Reading mutations in a minibinder against avidin

The starting design is an 83-residue minibinder that lays its first strand alongside a strand of the target, an avidin from Gammaproteobacteria. All structures and binding effects described here are computed, and only experiments could confirm them.

Target sequence: MEWIGVWENQNGSQLTINCIDATQFEGSFESKKGRAAEDQKYPVQGTINDELIGFVVDFGTIHSLVNFSGRLTEDGAIHTLWVLAREFADDAKTKKTQAWNCFTVNSDVFRKIA

Starting binder sequence: SNKIVFEFAAEPNAELLARITYELDDDSTPGNYKVRGVVIDVLDPDGDLSDASKAAIRAHAREVADLVGKAVFGPDFELKMLN

The predicted pose of the binder on its target:
Amino acid sequence: MEWIGVWENQNGSQLTINCIDATQFEGSFESKKGRAAEDQKYPVQGTINDELIGFVVDFGTIHSLVNFSGRLTEDGAIHTLWVLAREFADDAKTKKTQAWNCFTVNSDVFRKIA
Amino acid sequence: SNKIVFEFAAEPNAELLARITYELDDDSTPGNYKVRGVVIDVLDPDGDLSDASKAAIRAHAREVADLVGKAVFGPDFELKMLN
Repeated sequence: MEWIGVWENQNGSQLTINCIDATQFEGSFESKKGRAAEDQKYPVQGTINDELIGFVVDFGTIHSLVNFSGRLTEDGAIHTLWVLAREFADDAKTKKTQAWNCFTVNSDVFRKIA
Repeated sequence: SNKIVFEFAAEPNAELLARITYELDDDSTPGNYKVRGVVIDVLDPDGDLSDASKAAIRAHAREVADLVGKAVFGPDFELKMLN
């Protein structure tokens, strides 16, 4: 399976892998839902090691980063877990929302569409 | 605190759908966490989610809680629901 191309997850969001230099790749991510969904592509940097893949999406002015960790499986899909780090609410009155409320998680499955 | 909490959303930066809480034994320390069980709270602040939608969110969050639990606490982690 060739890594370069367009991969689509279960929500319709897309990871594009543009080029691979040795083990490192760059590309873009287009989110289908949420604050990032308005036809905007965000930069991706990542690493590929055989069937393993790790990459970060920089959402820029939304002030969040998501890190995907995953693997290409025999069914041709990339199965991932991701962790979103986002800006703390600067709110001393709700300190309980700081460290442990800042990480959002899910699992995405990407399939190649181009 | 004796818990580790993750938020759950369908996509990065999307609306939060649930909170996944790993309740820890009192003698847990960084690098040696002993998990008592897991609480999943479906988030519906506007009160407009159907029972079917809430059940689907909970089921999905449970699958993710198992995956994350194994990643964080090791492959022998067993998901035990407290709610």

The binder's first strand, from V5 to F8, runs along the target from W100 to N106, with E7 making backbone hydrogen bonds to the target's F103 and V105. The following binder loop, A9 to N13, reaches target residues including N11, K33, F59, S64 and W82. The binder's first helix adds H60, V64, L67 and V68, which meet the target's L81, V105 and N106. Each variant is made from, and compared with, the best design so far, called the baseline.

1. Binder V5, in the first strand, rests against the target's W100. Is V5→K predicted to weaken binding? No, modelled binding looks unaffected. K5 still lies against W100, probably because the hydrocarbon part of lysine can cover an aromatic ring much as valine does. The starting design remains the baseline.

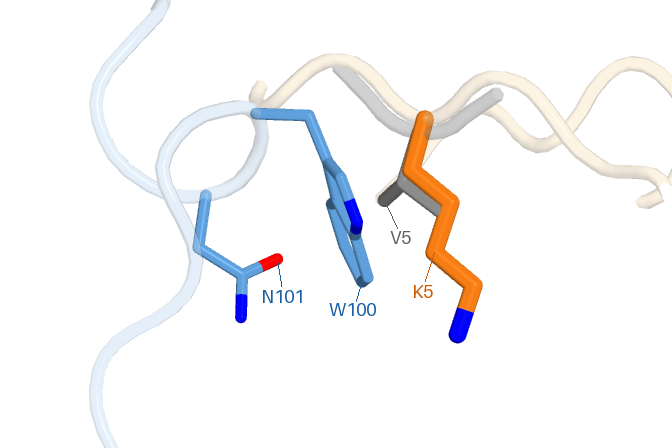
V5→K near the target's W100 and N101, with the old side chain gray, the new one orange and target residues blue. In every panel, a dashed line is a polar contact in that particular model; some don't hold up in repeat predictions, and the text doesn't count them.

2. Binder H60, in the first helix, hydrogen-bonds to the target's N106. Would swapping the baseline for the H60→R variant improve our hit? Yes, a predicted improvement. R60 keeps the bond to N106 and adds one to the backbone of the target's S107. Arginine is longer than histidine and ends in a group rich in hydrogen-bond donors, which probably lets it serve both partners. H60→R is carried forward.

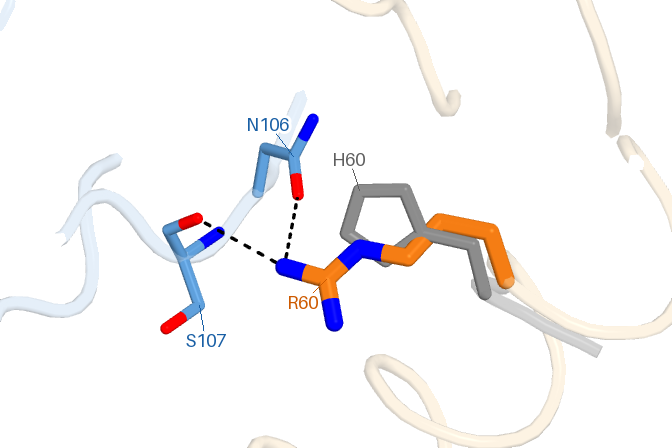
H60→R with the target's N106 and S107.

3. Binder N13, in the loop after the first strand, hydrogen-bonds to the target's S64. Which direction does predicted affinity move with N13→Y? Sharply downward. The variant has no reliable modelled placement on the target, so its contacts cannot be read. A plausible explanation is that tyrosine is too large for the site and holds its polar group too far out to replace the asparagine amide. N13 stays.

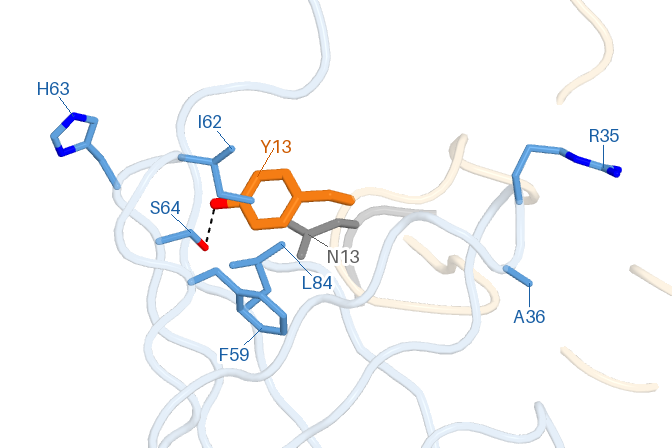
N13→Y with nearby target residues, including F59, I62, S64 and L84.

4. Binder I20, in the second strand, makes no lasting contact with the target. Is I20→V likely to hurt the interaction? Yes, it is predicted to hurt it badly. V20 also stays clear of the target, but the first strand suffers: binder F6 loses the target's F103, and binder E7 loses both its packing and its hydrogen bond with the target's T104. The methyl group removed may help support that strand from within the binder. I20 is retained.

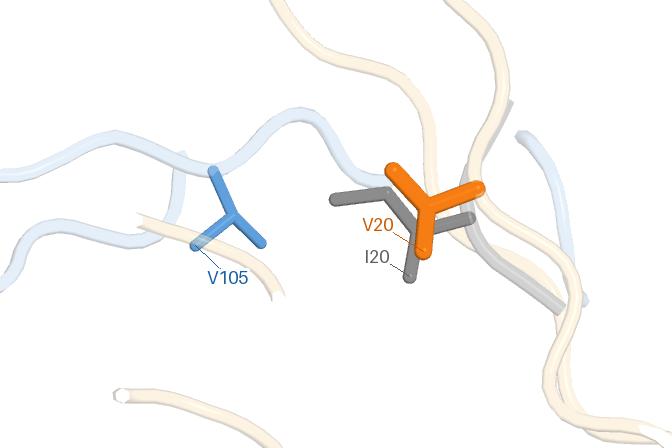
I20→V with the target's V105.

5. Binder V5 still leans on the target's W100 in the baseline that carries R60. On this background, does the V5→K version have improved binding? No, computed binding is on a par. This time K5 has no persistent contact with the target. Since the outcome is similar whether or not lysine touches W100, that contact probably contributes little. The baseline keeps V5.

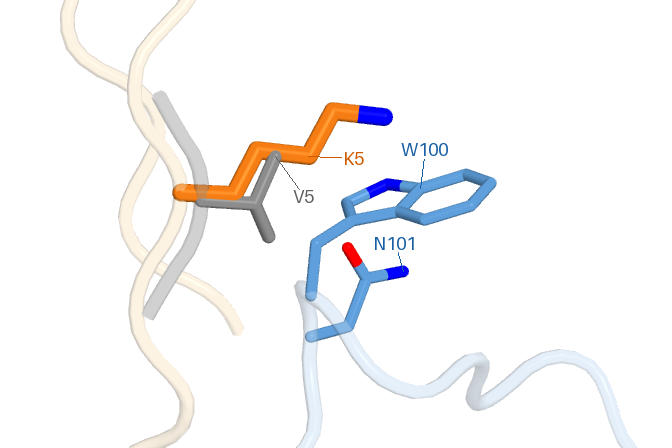
V5→K in the design carrying R60, with the target's W100 and N101.

6. Binder P12, in the loop, nestles against the target's F59, V66 and W82. Is the P12→L variant a stronger binder than the baseline? No, it is predicted to be much weaker, and no dependable bound arrangement emerges. Leucine is hydrophobic too, so a greasy side chain alone seems insufficient. Proline's compact ring probably fits this aromatic patch while also fixing the bend of the loop. P12 stays.

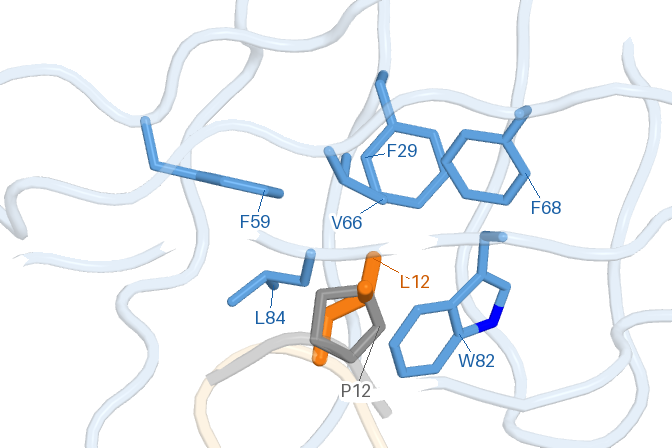
P12→L among target residues including F59, V66, F68 and W82.

7. Binder E7, in the first strand, forms a salt bridge with the target's R86, touches N101 and T104, and hydrogen-bonds to T104. Its backbone pairs with the target's F103 and V105. Does E7→L weaken binding? No, it is predicted to strengthen it. L7 gives up the salt bridge and the hydrogen bond to T104, but keeps the backbone pairing and still packs against T104. A charged group must shed water to enter an interface, and the salt bridge may not repay that cost, whereas leucine covers the surface without it. E7→L joins H60→R in the baseline.

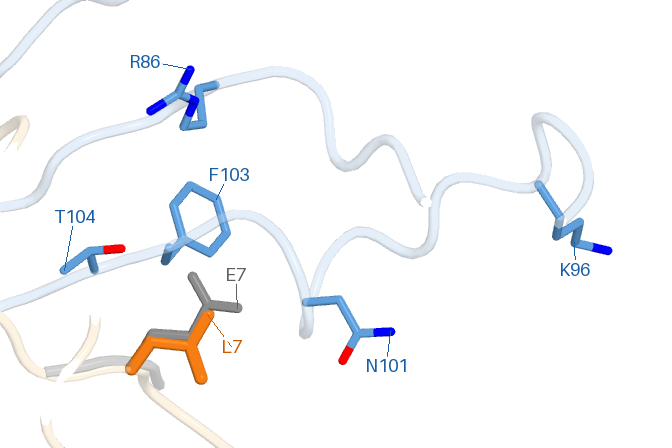
E7→L with target residues including R86, N101, F103 and T104.

8. Binder F6, in the first strand, lies against the target's F103 and V105. Would swapping the baseline for the F6→M variant improve our hit? No, a predicted setback. M6 holds on to V105 but loses F103. A broad, flat ring probably spans these two hydrophobic side chains better than methionine's narrow, flexible chain can. F6 is kept.

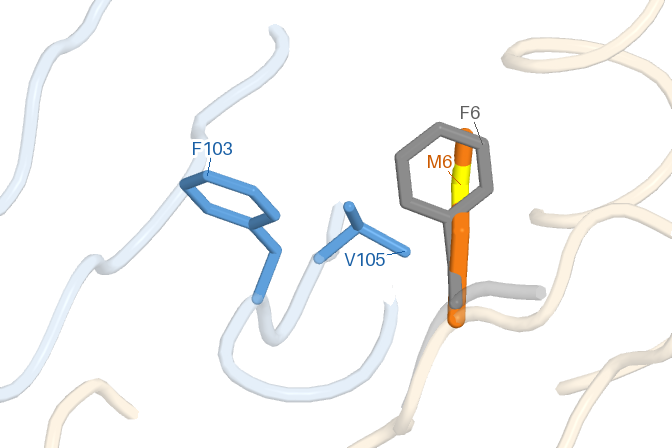
F6→M with the target's F103 and V105.

9. In the current baseline, binder loop residue E11 touches the target's N11 and hydrogen-bonds to the target's S13. Which direction does predicted affinity move with E11→A? Nowhere; it stays about where it was. A11 rests against the target's K33 instead, and binder N13 gains a backbone hydrogen bond with the target's R35. Either the glutamate's contacts are worth little or the new ones make up for them. The baseline keeps E11.

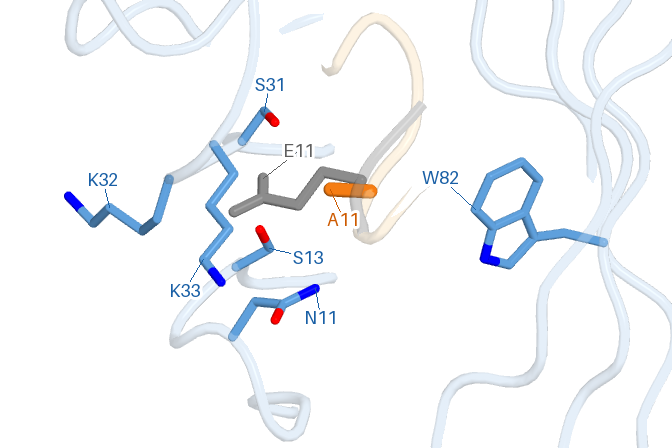
E11→A with target residues including N11, S13 and K33.

10. Binder A9, at the start of the loop, hydrogen-bonds through its backbone to the target's N106. Is A9→V likely to hurt the interaction? Yes, the computed damage is severe, and the variant finds no convincing position on the target. Valine has the same backbone groups, so the trouble presumably comes from its branched side chain, which could crowd the interface or distort the turn out of the strand. A9 stays.

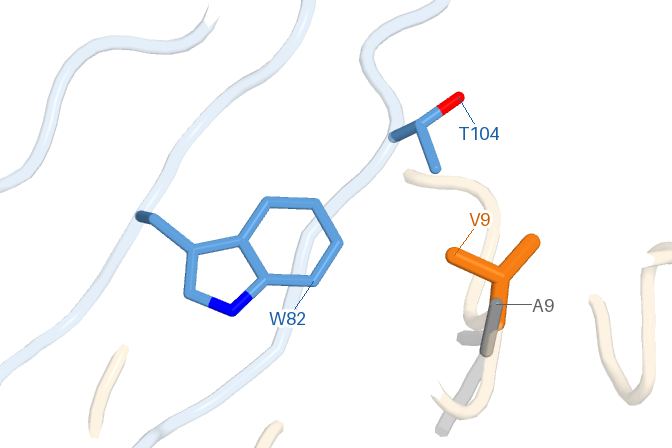
A9→V with the target's W82 and T104.

11. Binder A14, further along the loop, has no regular contact with the target. Compared with the baseline, does the A14→G version have improved binding? Yes, predicted binding has improved. G14 makes no regular contact either, so the contacts do not explain the gain. Glycine can adopt backbone angles that are difficult for other residues, and it may let the loop settle more comfortably. A14→G is carried forward with H60→R and E7→L.

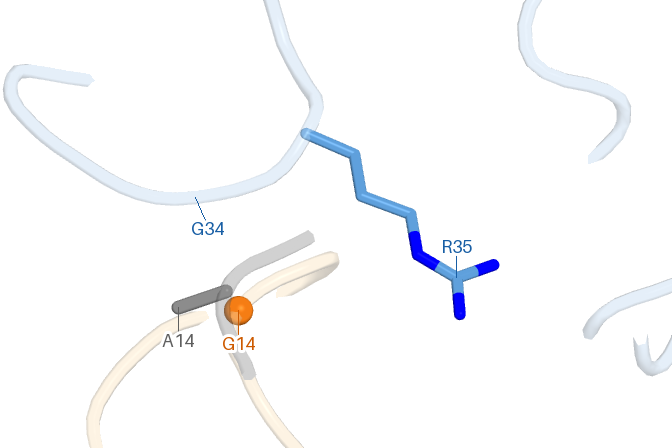
A14→G with the target's G34 and R35.

12. Binder F8, at the end of the first strand, packs against the target's N106. Is the F8→M variant a stronger binder than the baseline? No, it is far weaker in the prediction. M8 still touches N106, and binder E11 gains a hydrogen bond to the backbone of the target's G34. However, binder F6 loses the target's F103, L7 loses T104, and the backbone of A10 loses its hydrogen bond to N106. Losses on both sides of the mutation suggest that the rigid ring braces this whole stretch. F8 is retained.

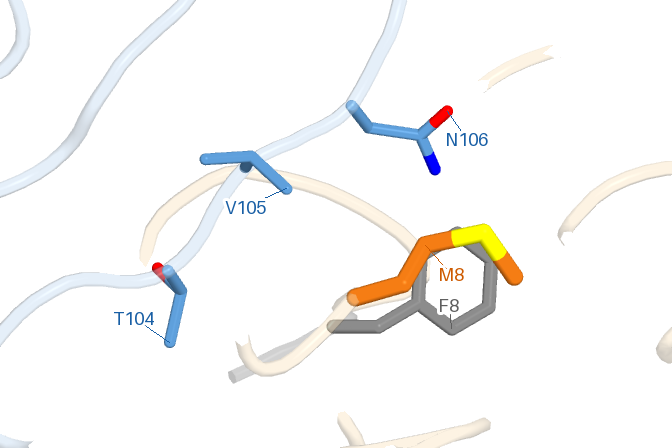
F8→M with the target's T104, V105 and N106.

13. By now, binder V5 only grazes the target's W100. Does V5→L weaken binding? Yes, the predicted loss is large. L5 packs against the target's C102, while binder L7 loses the contact it makes with the target's N101 in this baseline. Size alone is an unlikely cause, since lysine is tolerated here on earlier baselines. Leucine's forked, hydrophobic tip may settle against C102 and draw the strand out of position, where a flexible lysine can turn toward water. V5 stays.

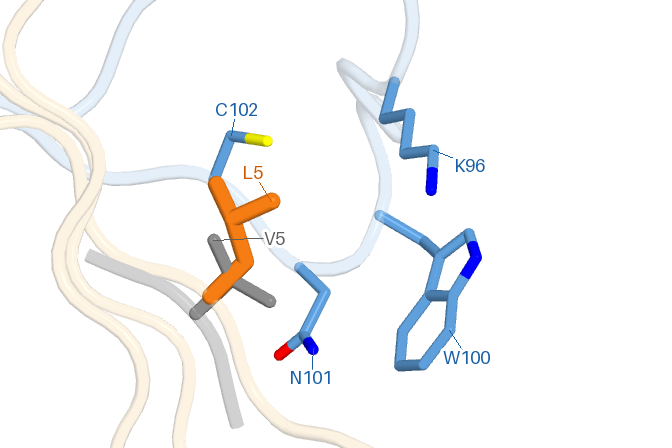
V5→L with the target's K96, W100, N101 and C102.

14. Binder A71, in the first helix, just brushes the target's L81. Would swapping the baseline for the A71→I variant improve our hit? No, it is a major setback in the model. I71 still makes only a glancing contact with L81, although binder V68 now packs against that residue. The contacts give no clear cause, but the added bulk may shift how the helix sits. A71 is kept.

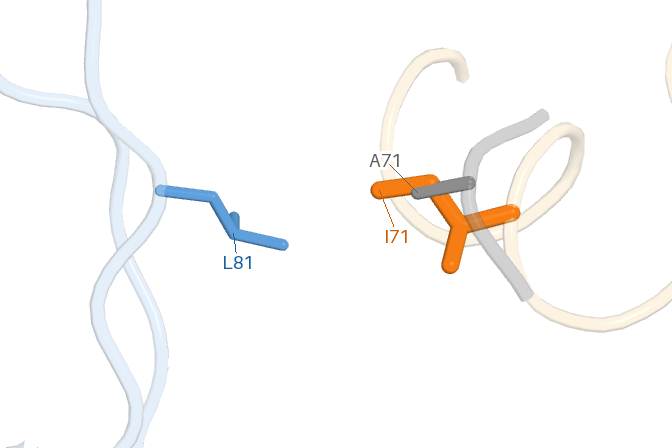
A71→I with the target's L81.

15. Binder A71 thus remains in light contact with the target's L81. Which direction does predicted affinity move with A71→M? Steeply downward. M71 does pack against L81, so a fuller contact need not mean a better design. With both branched isoleucine and flexible methionine faring poorly, this position probably needs a small side chain. The baseline is unchanged.

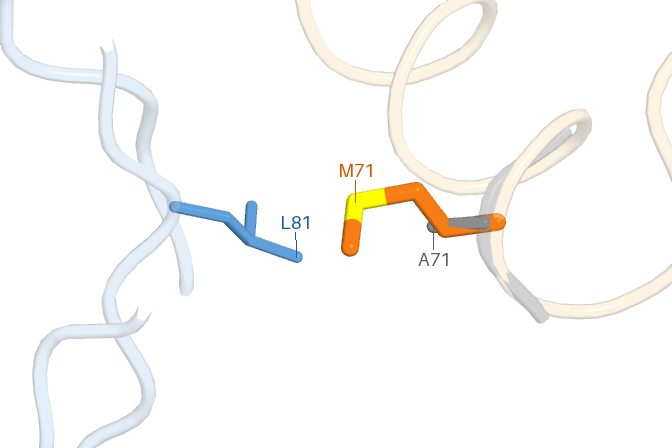
A71→M with the target's L81.

16. Binder G14, in the loop, has no sustained contact with the target. Is G14→Y likely to hurt the interaction? Yes, it is expected to hurt it greatly. Y14 packs against the target's K33 and G34 and hydrogen-bonds to the backbone of K33, but binder L7 loses the target's N101. Glycine outperforms both alanine and tyrosine here, which suggests that the loop's freedom to take its shape matters more than added contacts. G14 stays.

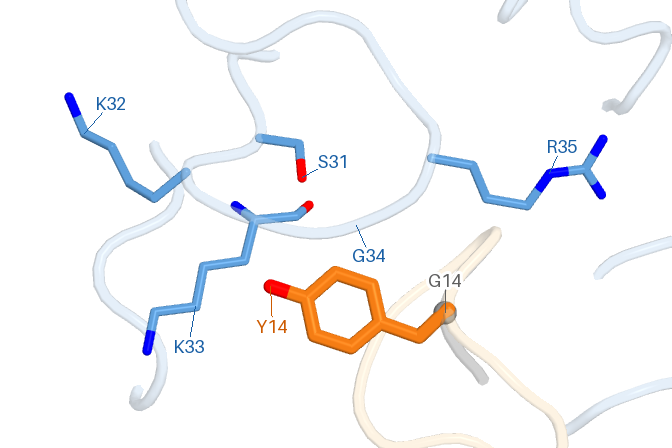
G14→Y beside the target loop from S31 to R35.

17. Binder L67, in the first helix, packs against the target's L81. Compared with the baseline, does the L67→V version have improved binding? No, modelled binding has declined sharply. V67 loses L81 and only skims the target's S107, while binder L7 loses the target's N101. Valine is probably too short to bridge the gap, and it is also less suited to a helix than leucine. L67 is retained.

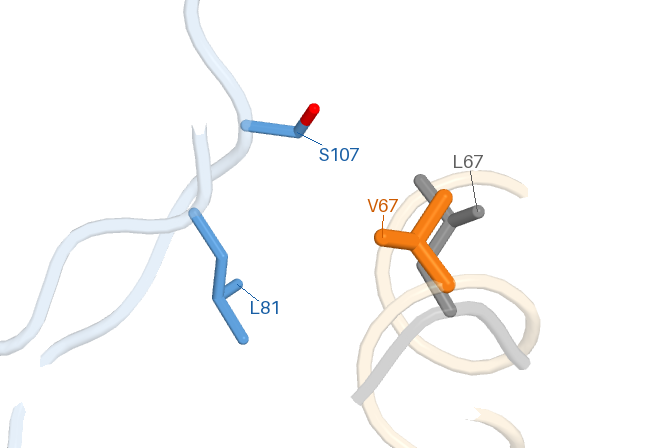
L67→V with the target's L81 and S107.

The best design overall carries E7→L, A14→G and H60→R. It is predicted to bind far better than the starting design, and its interface is modelled with confidence.

Final binder sequence: SNKIVFLFAAEPNGELLARITYELDDDSTPGNYKVRGVVIDVLDPDGDLSDASKAAIRARAREVADLVGKAVFGPDFELKMLN

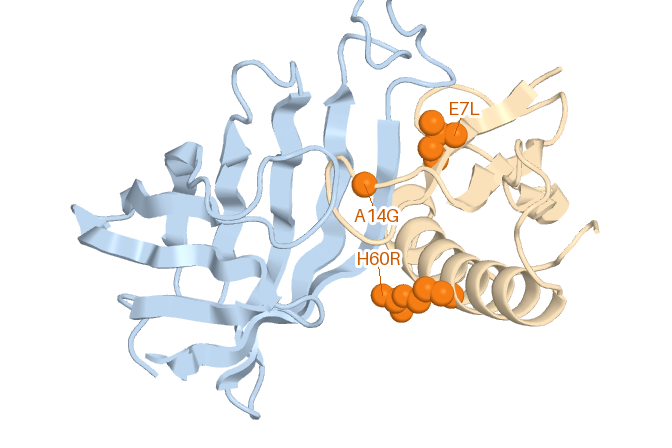
The whole final complex, with the target pale blue, the binder pale orange and the side chains that differ from the start as orange spheres.

The predictions favor a binder that pairs its first strand with the target's backbone at F103 and V105. On that binder strand, they prefer phenylalanine to methionine at positions 6 and 8, and leucine to glutamate at position 7, even at the price of a salt bridge. In the binder's loop, they favor a small alanine at 9, proline at 12 against the target's F59, V66 and W82, asparagine at 13 to bond with the target's S64, and glycine at 14. On the binder's helix, they favor arginine at 60 to reach the target's N106 and S107, leucine at 67 to reach its L81, and a small residue at 71. Binder V64 and V68 also pack against the target, at N106 and V105, but are untested.

Alanine at binder position 11 and lysine at position 5 appear to be tolerated. The predictions argue against leucine at 5, against extra bulk at 9, 12, 13, 14 and 71, and against shortening L67 or I20, even though I20 makes no lasting contact with the target. A new contact is a poor guide by itself here: the modelled interface does best when the binder's strand, loop and helix all stay well seated.